Designing a minibinder for ribosomal protein eL22

The target is eL22, a protein of the large ribosomal subunit in eukaryotes. The binding site is a patch of helix, strand and loop where hydrophobic and aromatic side chains lie among charged ones, many of them acidic.

The target sequence: MAPRVPRGKKLVQNFNIDISDPAGDKIIDPAAFEKFLHDRIKVQGQTGNLGDVVTITRNGTDSIAVATKGPFSKRYLKYLSKKFLKKNKVREYLRVIAVNKNTYKLKYFNISNQEEEAEE

The starting binder, a helical protein of 78 residues: SEEEEENEEMYLKIKAKAQRYIRYAKANGLPGPPKELYEIIKEAEKAFKNIDFEKQRKELKEVRKELKKVVKKIRKAQ

The binder's first helix runs past target D21, D25, K26, I27, K89, V90, E92 and Y93, and also meets the stretch from Y108 to E115. Its third helix reaches target S112 and E116. Every structure and outcome here is a computational prediction about the interface, and none has been measured. Each mutant is made from the best design so far, the incumbent, and compared with it. Mutations always refer to the binder.

1. Can A16T/K17L/R23N be expected to help the binder engage the target? No, it is predicted to be highly detrimental. In the incumbent, A16 nestles against target I27, V90 and Y93, K17 lies along Y93, and R23 forms salt bridges with target D21 and D25. The mutant cannot be placed on the target with confidence. Threonine may crowd the space that alanine fills, and asparagine is too short and uncharged to stand in for arginine, but with three mutations made together we cannot assign the blame.

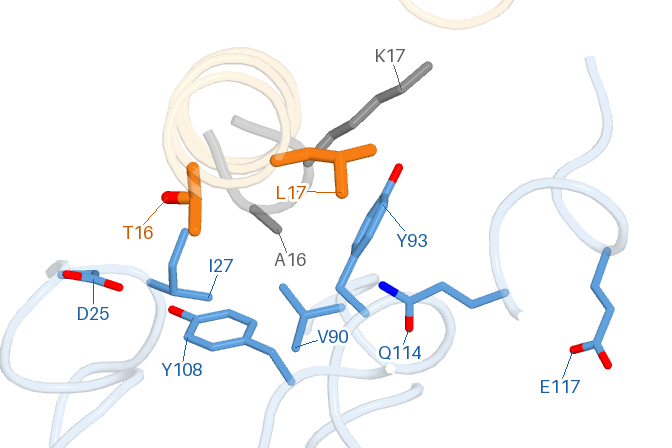
A16T and K17L near target I27, V90 and Y93, with old side chains in gray, new ones in orange and target residues in blue. Each close-up shows one of several predicted models, with close polar atoms joined by dashes; the text counts only contacts that most of the models share.

2. Assuming K13H/R23Y/R75K were built, would we expect it to beat the incumbent at binding? Probably not; it is predicted to fall far short. Binder K13 pairs with target E92, R23 pairs with target D21 and D25, and R75 hydrogen bonds to the backbone of target S112. No reliable binding mode emerges for the mutant. Histidine and tyrosine give up positive charges that face acidic residues, a plausible cause, although the shorter lysine at 75 could also contribute.

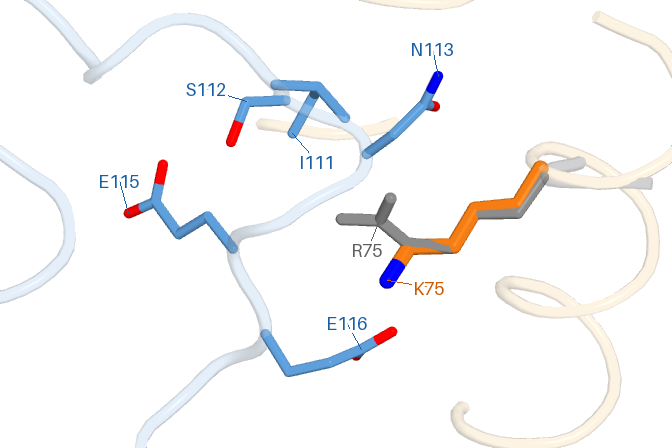
R75K laid onto the earlier design's pose, near target S112, E115 and E116.

3. Does K15D make the modelled binder stickier? No, it is predicted to be far less sticky. Binder K15 rests its long chain on target I27 and hydrogen bonds to the backbone of target K26, and with aspartate the placement becomes uncertain. Aspartate is short, cannot donate that hydrogen bond, and brings a negative charge toward target D25. We can infer that this position prefers reach and a donor at the tip.

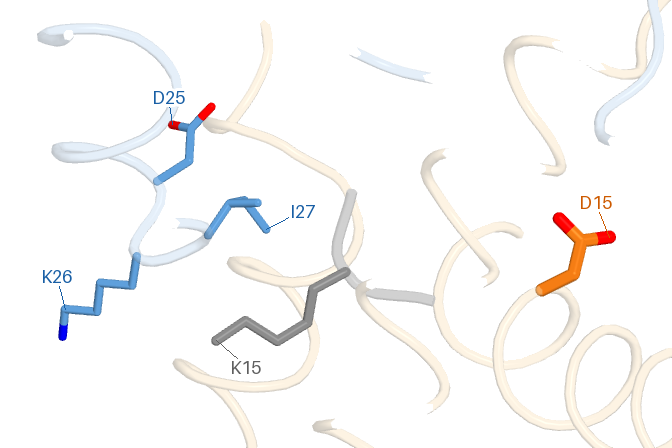
K15D laid onto the earlier design's pose, beside target D25, K26 and I27.

4. Can Y21F be regarded as beneficial for predicted engagement? No, it comes out as strongly detrimental. Binder Y21 leans against target I111, something phenylalanine ought to manage too, yet the mutant has no dependable pose. Only a hydroxyl has been removed, which suggests that this group matters, but the contact with I111 does not explain so large a loss.

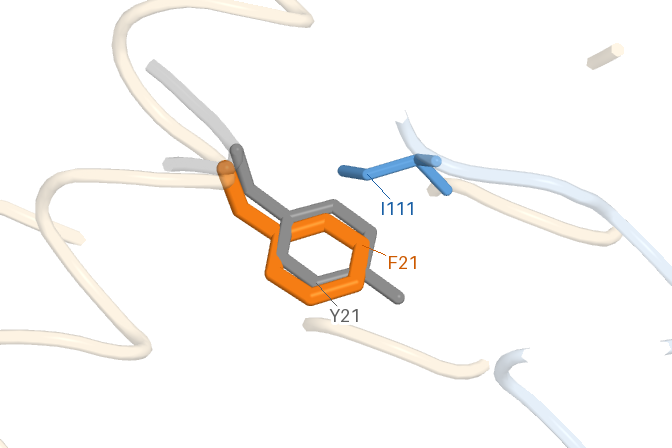
Y21F beside target I111.

5. If Y24H were made, would it be expected to outdo the incumbent? Most likely, yes: predicted binding improves, and this mutant becomes the incumbent. Tyrosine and histidine at binder position 24 both touch target I111, so the contacts do not account for the gain. Perhaps the smaller ring sits more comfortably there while still covering the isoleucine.

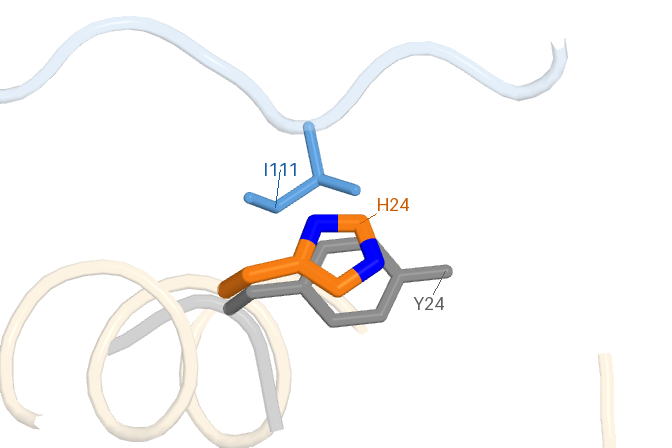
Y24H beside target I111.

6. Is E9W/K15M/H24M predicted to make the binder stickier? No, much less sticky. Binder E9 lies against target K89, K15 bonds to the backbone of target K26, and H24 covers target I111. With hydrophobic residues at all three positions, the model finds no convincing complex. Methionine at 15 has length but lacks a donor, which fits our reading of K15D, though the bulky tryptophan or the lost histidine ring could equally be responsible.

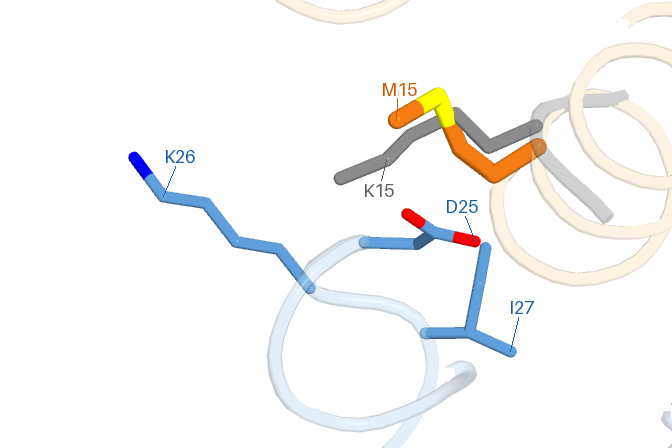
K15M laid onto the earlier design's pose, near target D25, K26 and I27.

7. Should we count L12K/K17L/K68R as helpful for engaging the target? No, the prediction is that it does great harm. The binder adopts a different pose. Position 12, where leucine touched target I27, no longer holds a contact. Binder L17 now meets target I27 and Y108 as well as Y93, and R68 forms a salt bridge with target E92 where lysine had no steady partner. These new contacts belong to a poorer arrangement overall, so gaining them is no evidence of progress. We cannot tell which mutation moves the binder.

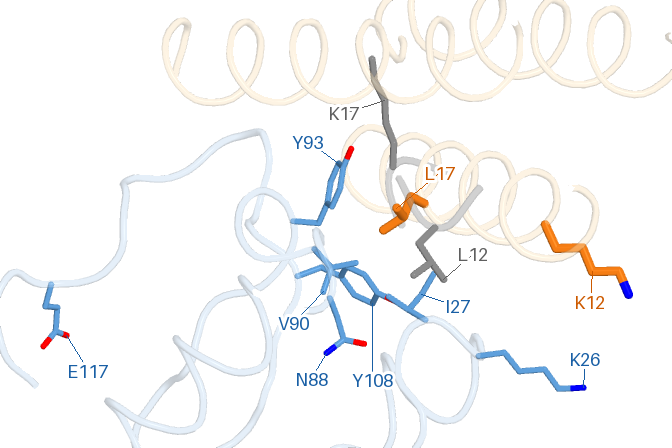
K17L and L12K among target I27, V90, Y93 and Y108.

8. Suppose V71L were built: would it bind better than the incumbent in the prediction? Probably not; the two come out about even, and the incumbent stays. Neither valine nor leucine at this position in the binder's third helix keeps up any contact with the target. A modest hydrophobic swap here apparently leaves the interface as it was.

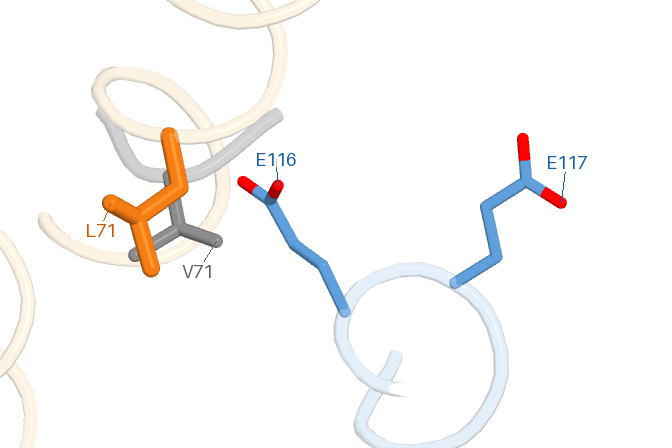
V71L with target E116 and E117 nearby.

9. Does K15R make for a stickier binder in the model? Yes, it is predicted to be stickier, and it takes over as the incumbent. Arginine keeps the contact with target I27, also lies along target K26, and moves the backbone hydrogen bond from K26 to target D25. It gains despite bringing its positive charge close to that of K26. A long side chain ending in a broad group of donors seems to suit this loop, consistent with the poor showing of the aspartate and methionine mutants.

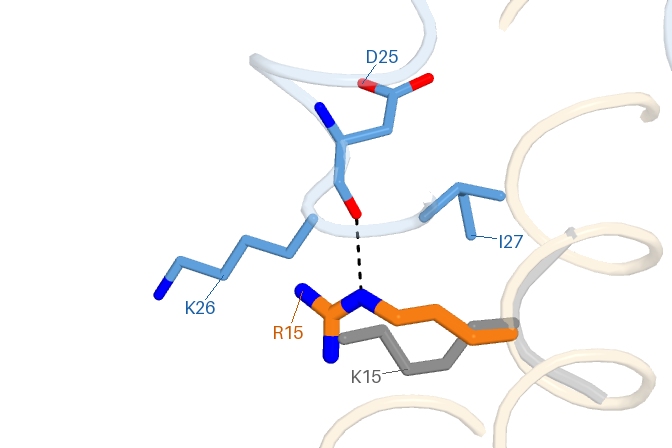
K15R against target D25, K26 and I27.

10. Can L12E/K17Q/Q19A be expected to benefit engagement? No, it is computed to be severely detrimental. In the incumbent, L12 only grazes target K26, I27, N88 and V90, K17 lies on target Y93, and Q19 rests against target D25. The mutant's position on the target cannot be pinned down. Glutamate puts a charge near hydrophobic surface, while glutamine and alanine each shorten a contacting side chain. Any of these might contribute.

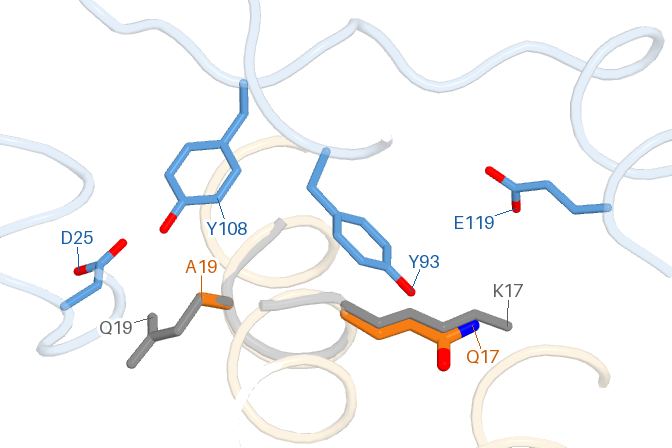
Q19A and K17Q laid onto the earlier design's pose, near target D25, Y93 and Y108.

11. Were V71R built, would it be expected to surpass the incumbent? Probably not; its predicted binding falls a long way short. Arginine reaches target I111, which valine did not, but contacts along the binder's first helix disappear: the K13 salt bridge to target E92, the A16 contact with target I27, and the R20 hydrogen bond to the backbone of target F109. Since leucine was tolerated here, the likely trouble is that a long, charged side chain intrudes on the interface and unsettles the fit elsewhere.

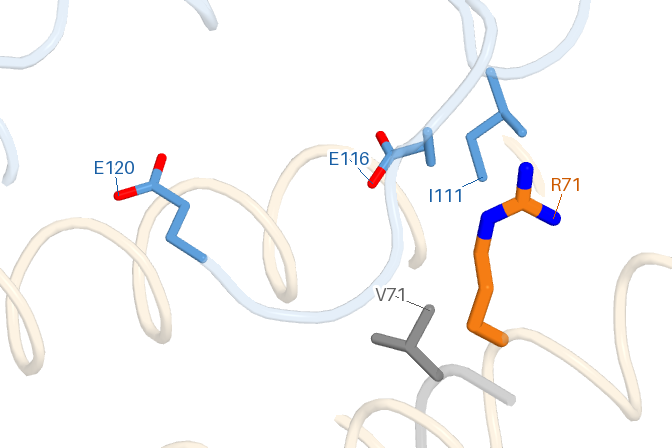
V71R near target I111, E116 and E120.

12. Does Q19F leave the binder stickier, as modelled? Yes, it is predicted to be stickier, and it becomes the incumbent. Glutamine in the previous incumbent touches only target D25, whereas phenylalanine keeps that contact and extends to target Y108. An aromatic ring beside a tyrosine plausibly buries more nonpolar surface. Binder R15 also no longer sits close to the like charge of target K26, which may be part of the benefit.

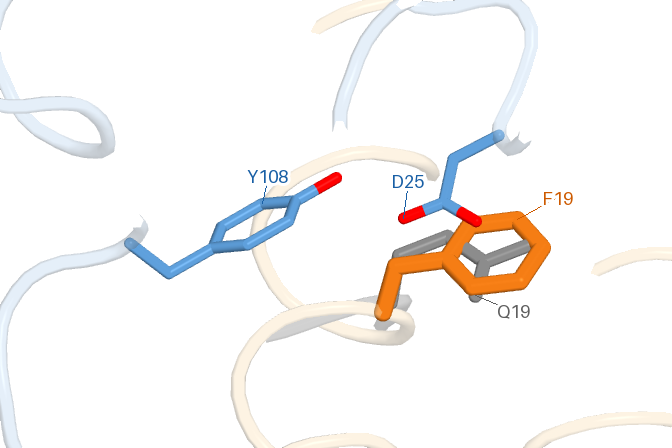
Q19F beside target D25 and Y108.

13. Is Y21I beneficial for predicted engagement of the target? No, it is detrimental. Isoleucine loses the tyrosine's contact with target I111, and its neighbours change too. Binder F19 leaves target Y108, while R20 gives up its hydrogen bonds to the backbone of target F109 and N110 and picks up a contact with target Y93. Tyrosine may help hold this part of the helix in place. Both replacements tried here lack its hydroxyl, and isoleucine also lacks its reach.

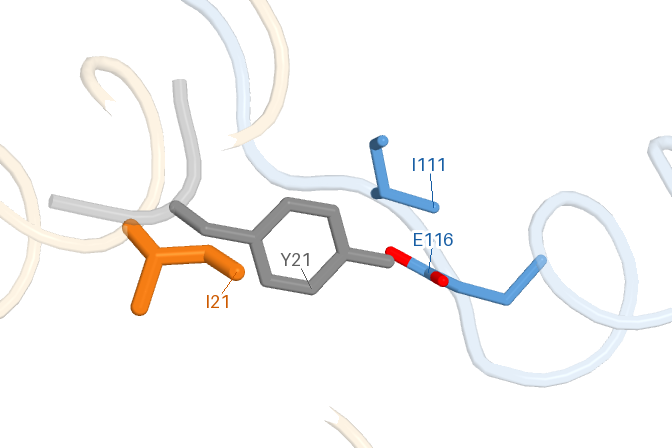
Y21I near target I111 and E116.

14. Assuming E2L were made, would we expect it to bind better than the incumbent? Probably not; they are predicted to be level, so the mutation is not kept. Position 2 lies at the start of the binder's first helix, and neither residue engages the target. Removing a charge this far from the site seems to make little difference.

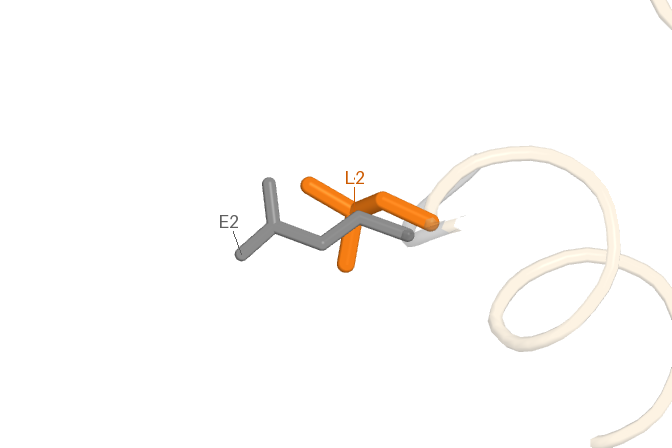
E2L, with no target residue close enough to be drawn.

15. Is the binder predicted to be stickier with E9T/R20M/R75L? Yes, stickier, and all three mutations pass into the incumbent. Binder T9 still touches target K89, without the salt bridge that glutamate made. Binder M20 gives up arginine's salt bridge to target E115 and its backbone hydrogen bonds to F109 and N110, and lies among target Y93, Y108 and I111. Binder L75 stays against target E116 but loses the salt bridge to it and the hydrogen bond to target S112. Polar contacts are costly to strip of water, and a flexible nonpolar side chain may suit the tyrosines and isoleucine better. That is an inference, and none of the three mutations can be credited alone.

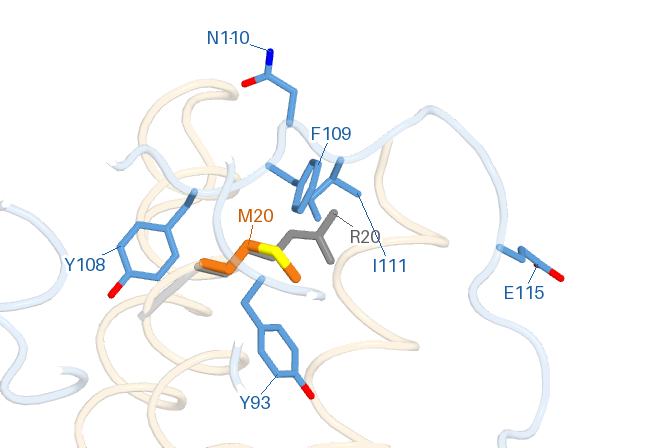
R20M among target Y93, Y108, F109, I111 and E115.

16. Can K13Y be expected to improve engagement? No, it is predicted to be detrimental. Binder K13 lies against target K89 and Y93 and forms a salt bridge with target E92. Tyrosine loses these contacts and hydrogen bonds to target E117 as the pose shifts. Binder K17 gains bonds to target Q114 and E117, and M20 gains a contact with Q114, but these do not make up the loss. The lysine's pairing with E92 probably helps set the helix's position, which would also fit the earlier mutant containing K13H.

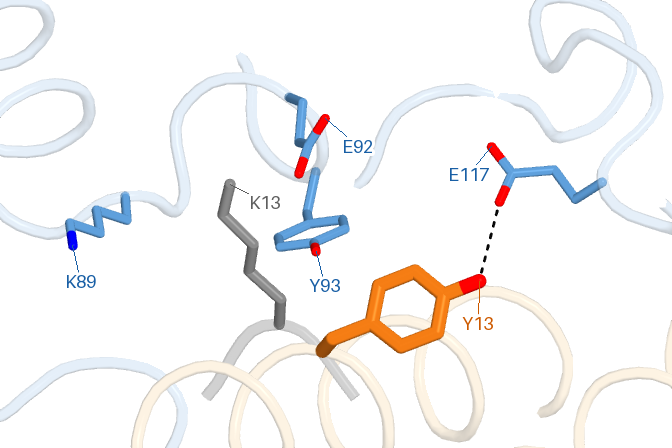
K13Y with target K89, E92, Y93 and E117.

The best design overall carries E9T/K15R/Q19F/R20M/Y24H/R75L. Its predicted binding is far better than that of the starting binder, and its interface is modelled with confidence.

The final sequence: SEEEEENETMYLKIRAKAFMYIRHAKANGLPGPPKELYEIIKEAEKAFKNIDFEKQRKELKEVRKELKKVVKKILKAQ

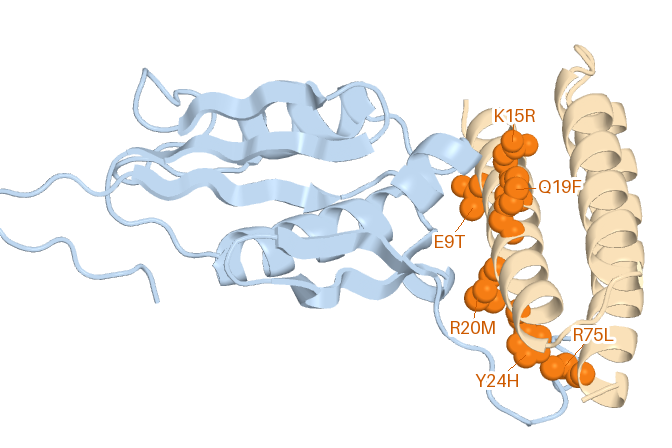
The whole final complex, with the target in pale blue, the binder in pale orange and the side chains that differ from the start as orange spheres.

What does this target want from a binder? The predictions favor a first helix with a nonpolar centre and positive side chains around it. In the centre, the binder's small A16 sits against target I27 and Y93, aromatic F19 meets Y108, and M20 lies among Y93, Y108 and I111. Binder H24 and Y21 both cover target I111. Histidine is preferred over tyrosine at 24, while tyrosine is preferred at 21, where its hydroxyl bonds to target E116 in the final model.

Around this centre, the predictions favor lysine at 13 for target E92 and arginine at 15 for the loop from target D25 to I27. Binder R23 pairs with target D21 and D25, and K17 lies along target Y93; both are sensible to keep, though they were only ever changed alongside other residues. Binder T9, L75 and Q78 add contacts at the edges, with target K89, E116 and N113 respectively.

The predictions disfavor aspartate at 15, phenylalanine or isoleucine at 21, tyrosine at 13 and arginine at 71. They also argue against chasing a new salt bridge or hydrogen bond when it comes at the cost of the first helix's fit against the target.